# Side-chain swaps in a minibinder against a PTS system IIB component

The target was the PTS system IIB component, L-Asc family, from the Terrabacteria group.

Target sequence: MLKILMVCGAGLGSSFACQMSVESVLKELNVSAILDHADISSVGGSNADIIISAKNFEPQVKRYNTDATVIFLNGLVDKREIKEKLIPVLKEKGEL

Starting minibinder sequence: SNFSPGDRRRLKQLYREITELAAEIERLYDEGDPGKIPYIFRLLDEHQEKAKEYLMISHAGGDTESAKVQKVLNLVDKMAKIRSKLEN

Modelled complex:
Amino acid sequence: MLKILMVCGAGLGSSFACQMSVESVLKELNVSAILDHADISSVGGSNADIIISAKNFEPQVKRYNTDATVIFLNGLVDKREIKEKLIPVLKEKGEL
Amino acid sequence: SNFSPGDRRRLKQLYREITELAAEIERLYDEGDPGKIPYIFRLLDEHQEKAKEYLMISHAGGDTESAKVQKVLNLVDKMAKIRSKLEN
């Protein structure tokens, strides 16, 4: 089961909001995943398969070495954007 | 949705506080006074805590799609963008 880590903001509230929106999209797609949210400093030590972050944090996230597929969002709670960006990654990883 | 009367009262209180905090944060941000920036960060922290509580209660009660939940989600995103602009 894939692990997806949200690091979408400085505070845990915005990362949880993003997590809720990702959860909603996964339910629509009938895909199970382990969801978590954390501070951006957790990227480097993460064992996530997918990392989701806000576009404005791209420079900070890219400083870390990670094997995860990284998705950047313009709208943290925009289910249309989340779906568009998540579907190709889920297909590549064999979940769709 | 499965909410106790206590949860319904808390959600109503939180919704009012979340929307009022967001409006005040936006007003202060639009004013552009650098002396207010530490105060805006304190309001952003308070907004974030209350919004997380709202969303956690709503999620636990099975409400993830209502108009109020969607409004709170959108406000969280908007406040995160304000915080990011102030940090730059």

All structures and outcomes here came from computational predictions of the interface, and none was tested by experiment.

## 1. H59Y

The swap H59Y, in the binder's second helix, ranked far lower than the starting design, which remained the running best. His59 had rested against the target's Met20 and Glu23 and formed a hydrogen bond with the glutamate. With tyrosine, no reliable binding arrangement was predicted. The larger ring may have been hard to accommodate in this design, but there were no dependable new contacts to confirm that.

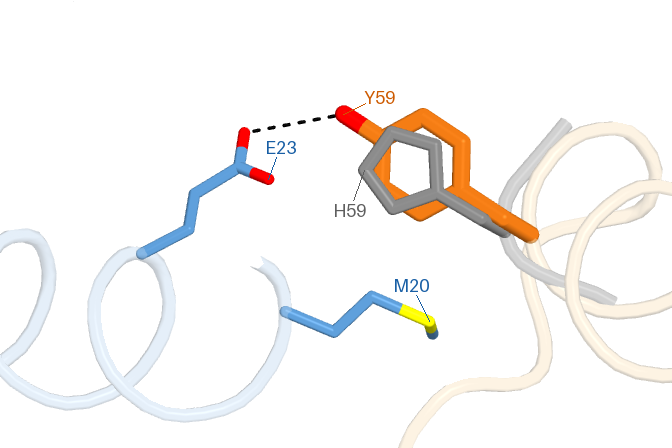
H59Y beside target Met20 and Glu23, with the old side chain in gray, the new one in orange and the target's residues in blue. Throughout, dashed lines are the polar contacts of just the one model drawn; a bond that most other predictions lack is treated as absent in the text.

## 2. L55Y

One helical turn earlier, L55Y was predicted to destabilize the complex severely. The binder's Leu55 had lain against a nonpolar patch formed by target Phe16, Ala17 and Met20, whereas the tyrosine variant could not be placed on the target with confidence. Tyrosine is longer, more rigid and tipped with a hydroxyl, so it probably fitted poorly where leucine had sat.

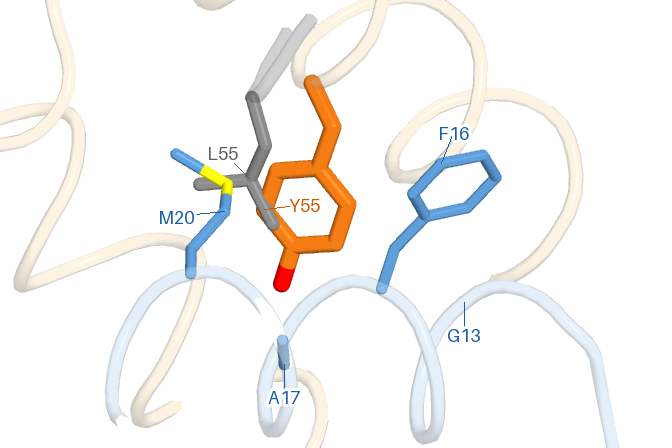
L55Y with target Gly13, Phe16, Ala17 and Met20.

## 3. L55G

Removing the same side chain with L55G also ranked far below the running best. Again the prediction gave no trustworthy complex. Glycine has nothing with which to cover target Phe16, Ala17 and Met20, and its flexibility tends to weaken helices. Together, the two swaps suggested that this position needed a nonpolar side chain of about leucine's size and shape.

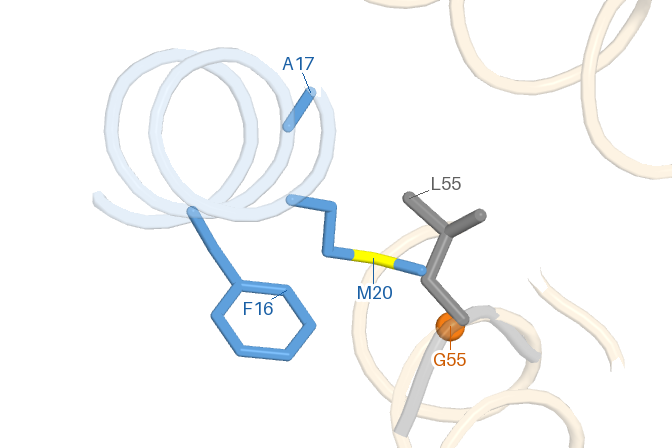
L55G with target Phe16, Ala17 and Met20.

## 4. K81H

In the binder's third helix, K81H was predicted to be harmless, but brought no gain and was not kept. Histidine made a hydrogen bond to the backbone of target Asn74, just as lysine had. Elsewhere, the salt bridge between binder Glu65 and target Lys79 disappeared, suggesting that this charge pair alone could be lost at little cost.

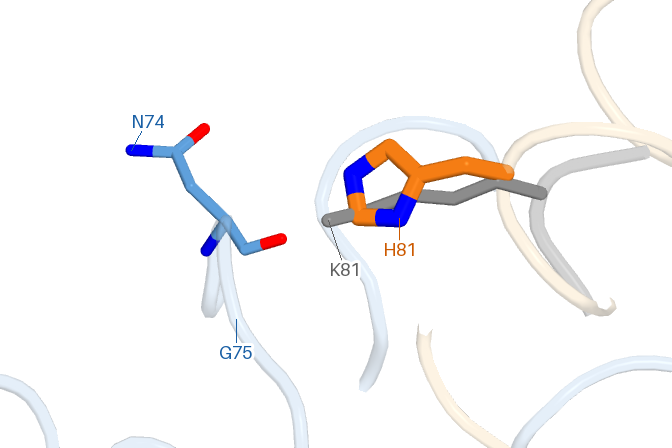
K81H near target Asn74 and Gly75.

## 5. E65L

The swap E65L, in the loop between the binder's second and third helices, was predicted to be very harmful. Glu65 had formed a hydrogen bond with target Ser24 as well as the salt bridge with target Lys79. Leucine could make neither and only grazed the serine. Since the salt bridge had seemed dispensable in trial 4, the penalty may have come from losing both polar contacts, or from putting a greasy side chain in polar surroundings.

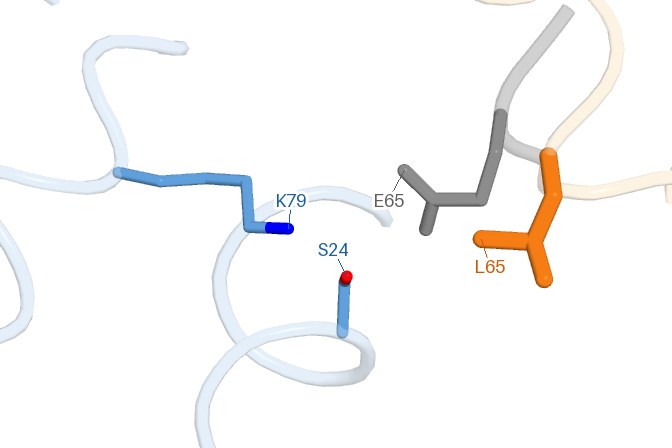
E65L with target Ser24 and Lys79.

## 6. L73M

With L73M in the third helix, the design ranked about level with the running best, and leucine stayed. Binder Leu73 had touched target Ala17 and Val77. Methionine kept both partners and also reached target Met20 and Ser21. Either nonpolar side chain apparently covered this surface well enough, and the wider reach brought no predicted advantage.

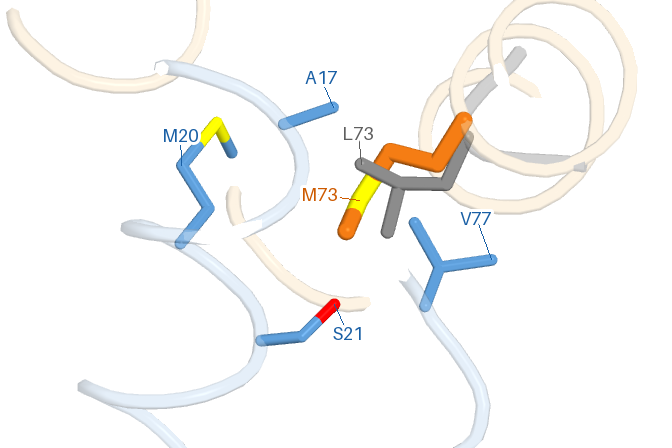
L73M among target Ala17, Met20, Ser21 and Val77.

## 7. K81Q

Back at binder position 81, K81Q left the ranking essentially unchanged and was not adopted. Lysine's hydrogen bond to the backbone of target Asn74 was gone, and glutamine found no lasting partner on the target. Lysine, histidine and glutamine thus fared alike, implying that neither this bond nor a positive charge contributed much.

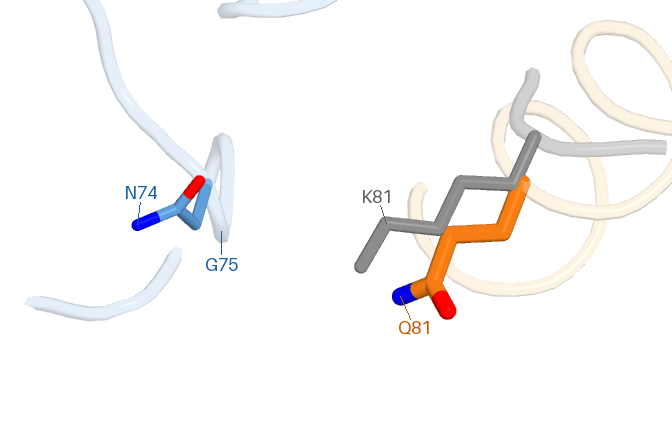
K81Q near target Asn74 and Gly75.

## 8. N74E

Changing the binder's own Asn74, in the third helix, through N74E was predicted to be neutral, so the starting design stayed in place. Asparagine had only brushed target Val77, and glutamate made no persistent contact. The position seemed to lie at the rim of the interface, where an added negative charge could remain in water.

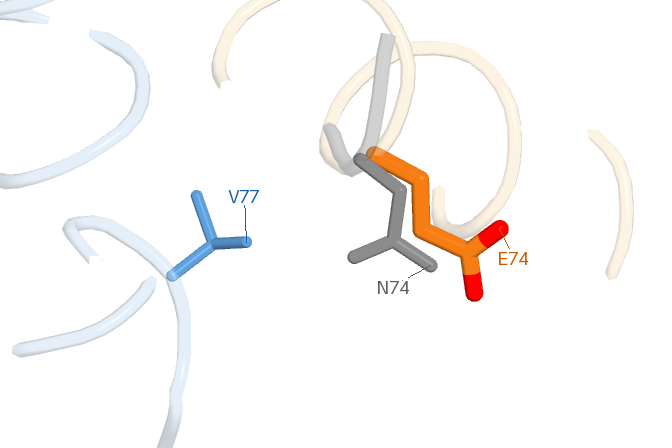
The binder swap N74E near target Val77.

## 9. Q48L

The second-helix swap Q48L ranked lower than the running best. Binder Gln48 had nestled against target Gly11 and Gly13 and hydrogen-bonded to the backbone of Gly11. Leucine retained only the contact with Gly13. Glycines leave their backbone unusually accessible, so this stretch probably suited an amide that could bond to it better than a hydrocarbon of similar size.

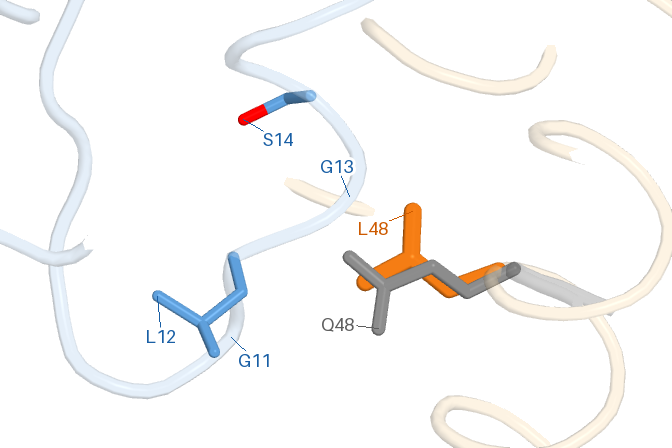
Q48L beside target Gly11, Leu12, Gly13 and Ser14.

## 10. E65Y

In the binder's loop, E65Y was predicted to destabilize the complex, though less severely than leucine at that position. Tyrosine skimmed target Ser24 without reproducing glutamate's hydrogen bond to it or the salt bridge to target Lys79. A new contact between binder Leu73 and target Met20 did not make up the difference. Both replacements of Glu65 pointed to a cost for giving up its polar interactions altogether.

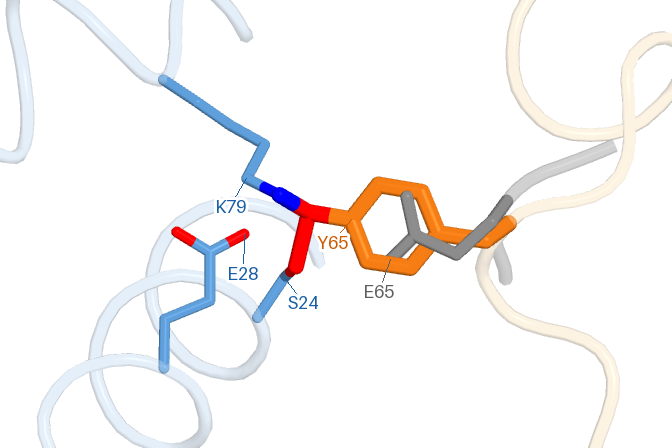
E65Y with target Ser24, Glu28 and Lys79.

## 11. M56W

A large drop in rank followed M56W, in the binder's second helix. Both methionine and tryptophan leaned on target Phe16, so the contacts did not explain the result. One possibility is that the bulky, rigid indole fitted less comfortably than a flexible methionine, even with an aromatic partner next to it.

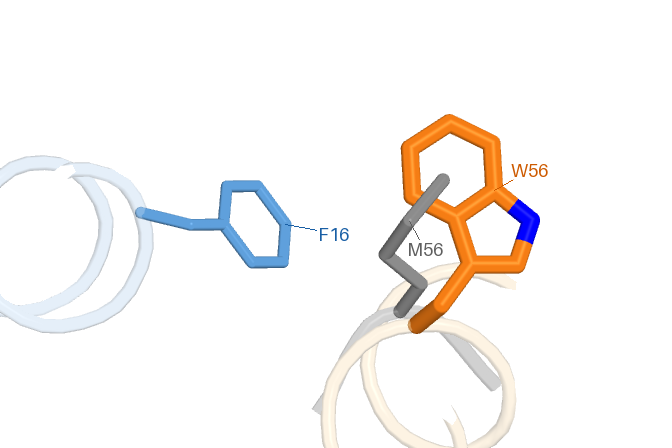
M56W beside target Phe16.

## 12. S84A

Near the end of the third helix, S84A ranked higher and became the running best. Binder Ser84 had hydrogen-bonded to target Asn56, while alanine made only glancing contact with it, so no added interaction accounted for the gain. Alanine favors helices more than serine does and has no hydroxyl to strip of water, which may have outweighed the lost bond. Ala84 was carried forward.

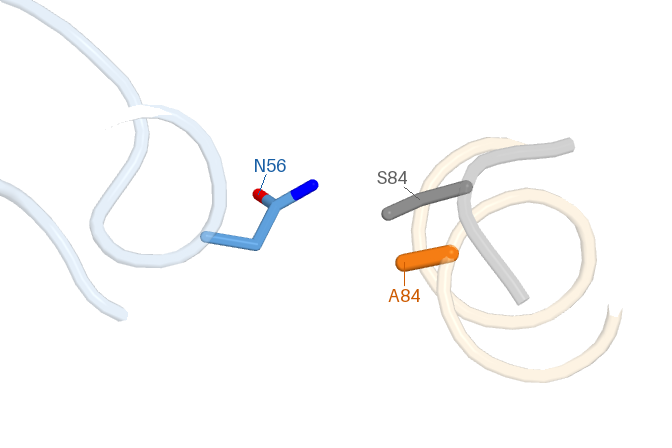
S84A beside target Asn56.

## 13. A84R

Made on the new running best, A84R was predicted to be harmful, and alanine was retained. Arginine pressed against target Asn56 more fully than alanine had, yet the extra contact did not pay. Confining a long, charged side chain can cost both mobility and hydration. Among the three residues compared at binder position 84, the small nonpolar one appeared to suit it best.

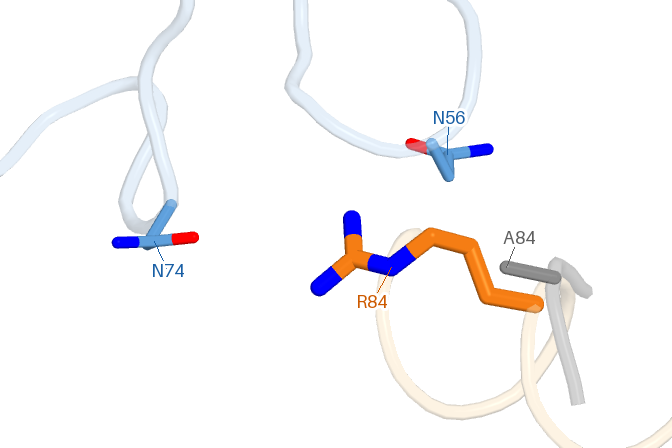
A84R with target Asn56 and Asn74.

## 14. V76Y

The swap V76Y, in the third helix, ranked far lower than the running best. Binder Val76 had sat against target Ser14 and Ala17, and with tyrosine the model found no convincing way to dock the binder. Those small target side chains let a neighboring helix approach closely, which probably left room for valine but not for a large aromatic ring.

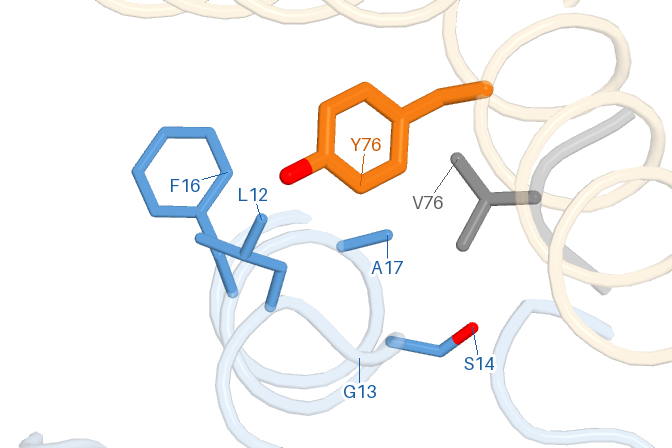
V76Y with target Leu12, Gly13, Ser14, Phe16 and Ala17.

## 15. N74L

At binder position 74, N74L was predicted to neither stabilize nor destabilize the complex appreciably, and it was set aside. Leucine, like asparagine, made only marginal contact with target Val77. With amide, acidic and nonpolar side chains all faring similarly, this position appeared too peripheral for its chemistry to matter much.

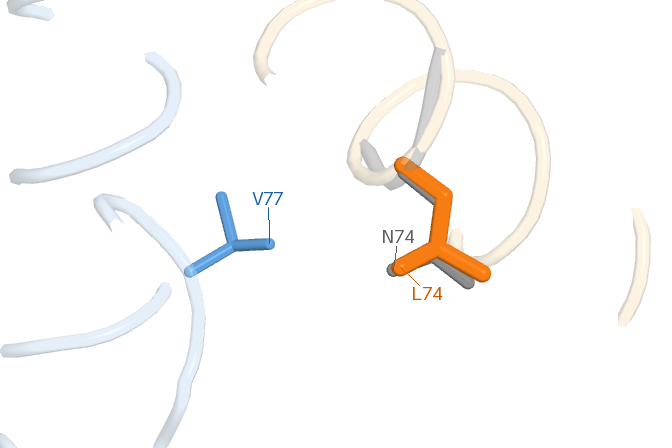
The binder swap N74L near target Val77.

## 16. A80V

The third-helix swap A80V was predicted to stabilize the complex greatly, and S84A/A80V became the running best. Binder Ala80 had scarcely reached target Leu76. Valine instead settled against target Cys8, Ala10 and Phe57, suggesting that its branched side chain filled a largely nonpolar hollow among the target's loops.

The effect extended to binder Gln48, which gained contact with target Ala10 and hydrogen bonds to both the backbone and side chain of target Ser14. The improvement may therefore have reflected better seating of the binder as well as better local packing.

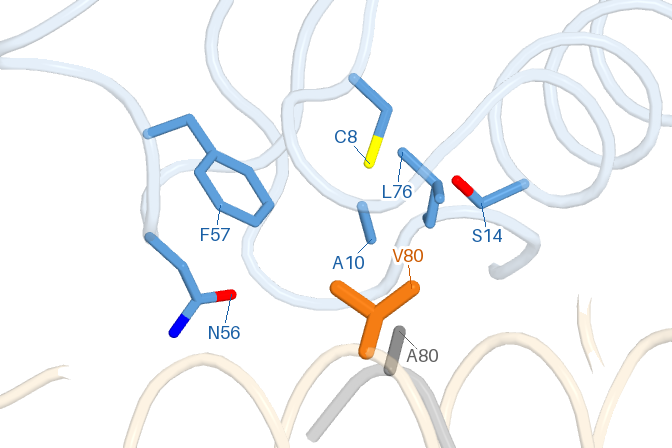
A80V among target Cys8, Ala10, Ser14, Asn56, Phe57 and Leu76.

## 17. L55P

Placing proline in the second helix with L55P was predicted to be highly harmful. Proline still touched target Phe16 and Met20 but lacked leucine's contact with Ala17. Binder Gln48 also lost its packing against target Ala10 and Gly13 and a hydrogen bond to the Gly13 backbone, although binder Glu65 regained one to target Ser24. Proline cannot donate the backbone hydrogen bond that a helix relies on, so a distortion may have spread along the helix to Gln48.

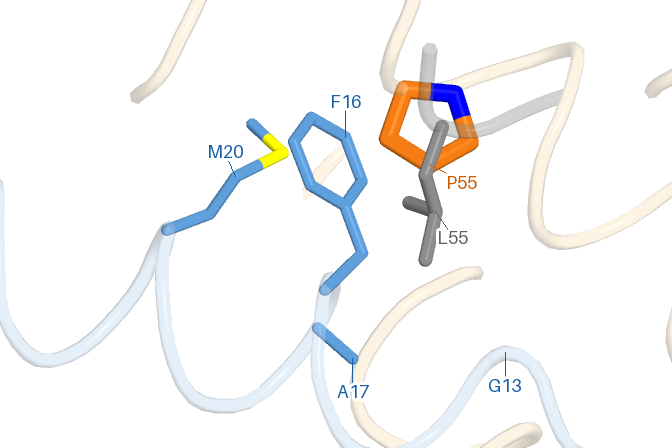
L55P with target Gly13, Phe16, Ala17 and Met20.

## 18. Y29F

In the binder's first helix, Y29F ranked about the same as the running best and was not carried forward. Neither ring made sustained contact with the target, which probably explains why removing the hydroxyl mattered so little. Elsewhere, binder Glu65 picked up a hydrogen bond to target Ser24 and binder Val80 lost touch with target Phe57, with no clear net effect.

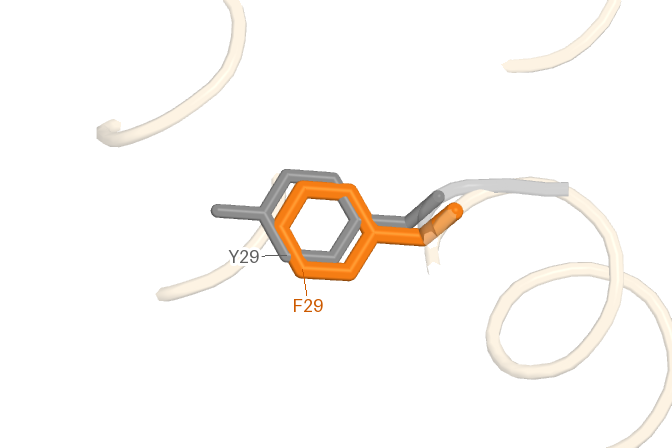
Y29F, with no target residue close enough to be drawn.

## 19. H59Y

Applied this time to the S84A/A80V design, H59Y was predicted to be harmless, though it did not displace the running best. Binder His59 had contacted target Phe16 and Met20 and hydrogen-bonded to Glu23. Tyrosine lay against Phe16 and Glu23 and also formed a hydrogen bond with that glutamate.

The same swap had ranked far lower in trial 1. Perhaps an interface better anchored elsewhere could absorb the larger ring. The contrast showed that a swap's predicted effect can depend on the design that receives it.

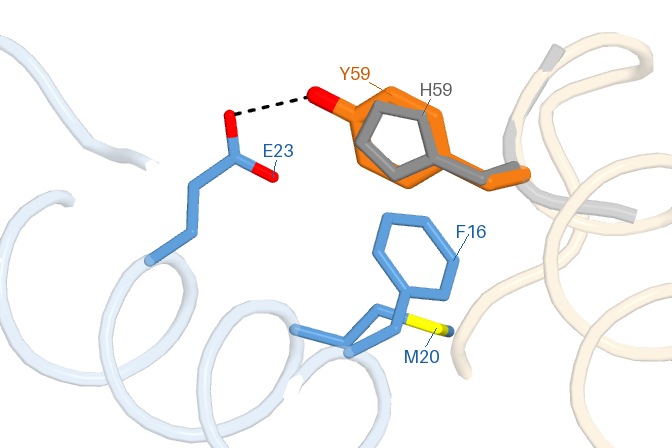
H59Y with target Phe16, Met20 and Glu23.

## The overall best and what this target wants

The best design in the series carried A80V/S84A and ranked far higher than the start.

Final sequence: SNFSPGDRRRLKQLYREITELAAEIERLYDEGDPGKIPYIFRLLDEHQEKAKEYLMISHAGGDTESAKVQKVLNLVDKMVKIRAKLEN

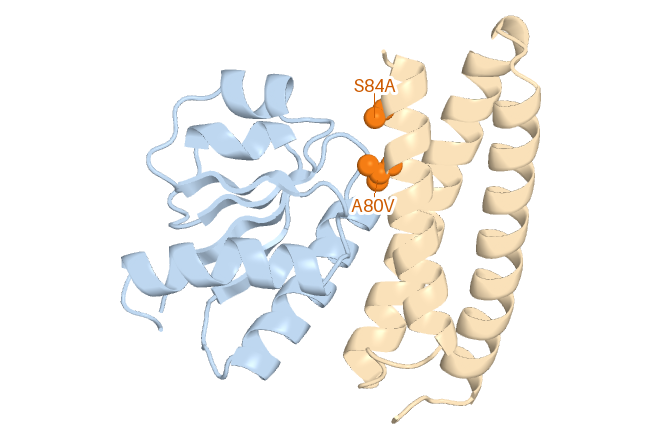
The whole final complex, with the target in pale blue, the binder in pale orange and the side chains changed by A80V/S84A as orange spheres.

The predictions favored nonpolar side chains of moderate size against the target helix bearing Ser14, Phe16, Ala17 and Met20. The binder supplied Leu55, Met56 and Val76, with leucine or methionine serving equally at position 73. Beside this patch, valine at binder position 80 reached target Cys8, Ala10 and Phe57 and gave the largest predicted gain. At binder position 84, facing target Asn56, alanine was preferred to serine or arginine.

Around that core, the predictions favored polar partners: binder Gln48 for the target's backbone and serine hydroxyl between Gly11 and Ser14, and binder Glu65 near target Ser24 and Lys79. Histidine at binder position 59 was the safer partner for target Glu23, since tyrosine was tolerated only in the improved design. Binder positions 29, 74 and 81 accepted the swaps tried without benefit.

The predictions argued against large aromatic rings at binder positions 55, 56 and 76, glycine or proline at 55, and swaps that erased the polar contacts at 48 or 65. Overall, they favored matching each side chain's size and polarity to its site over simply touching more of the target.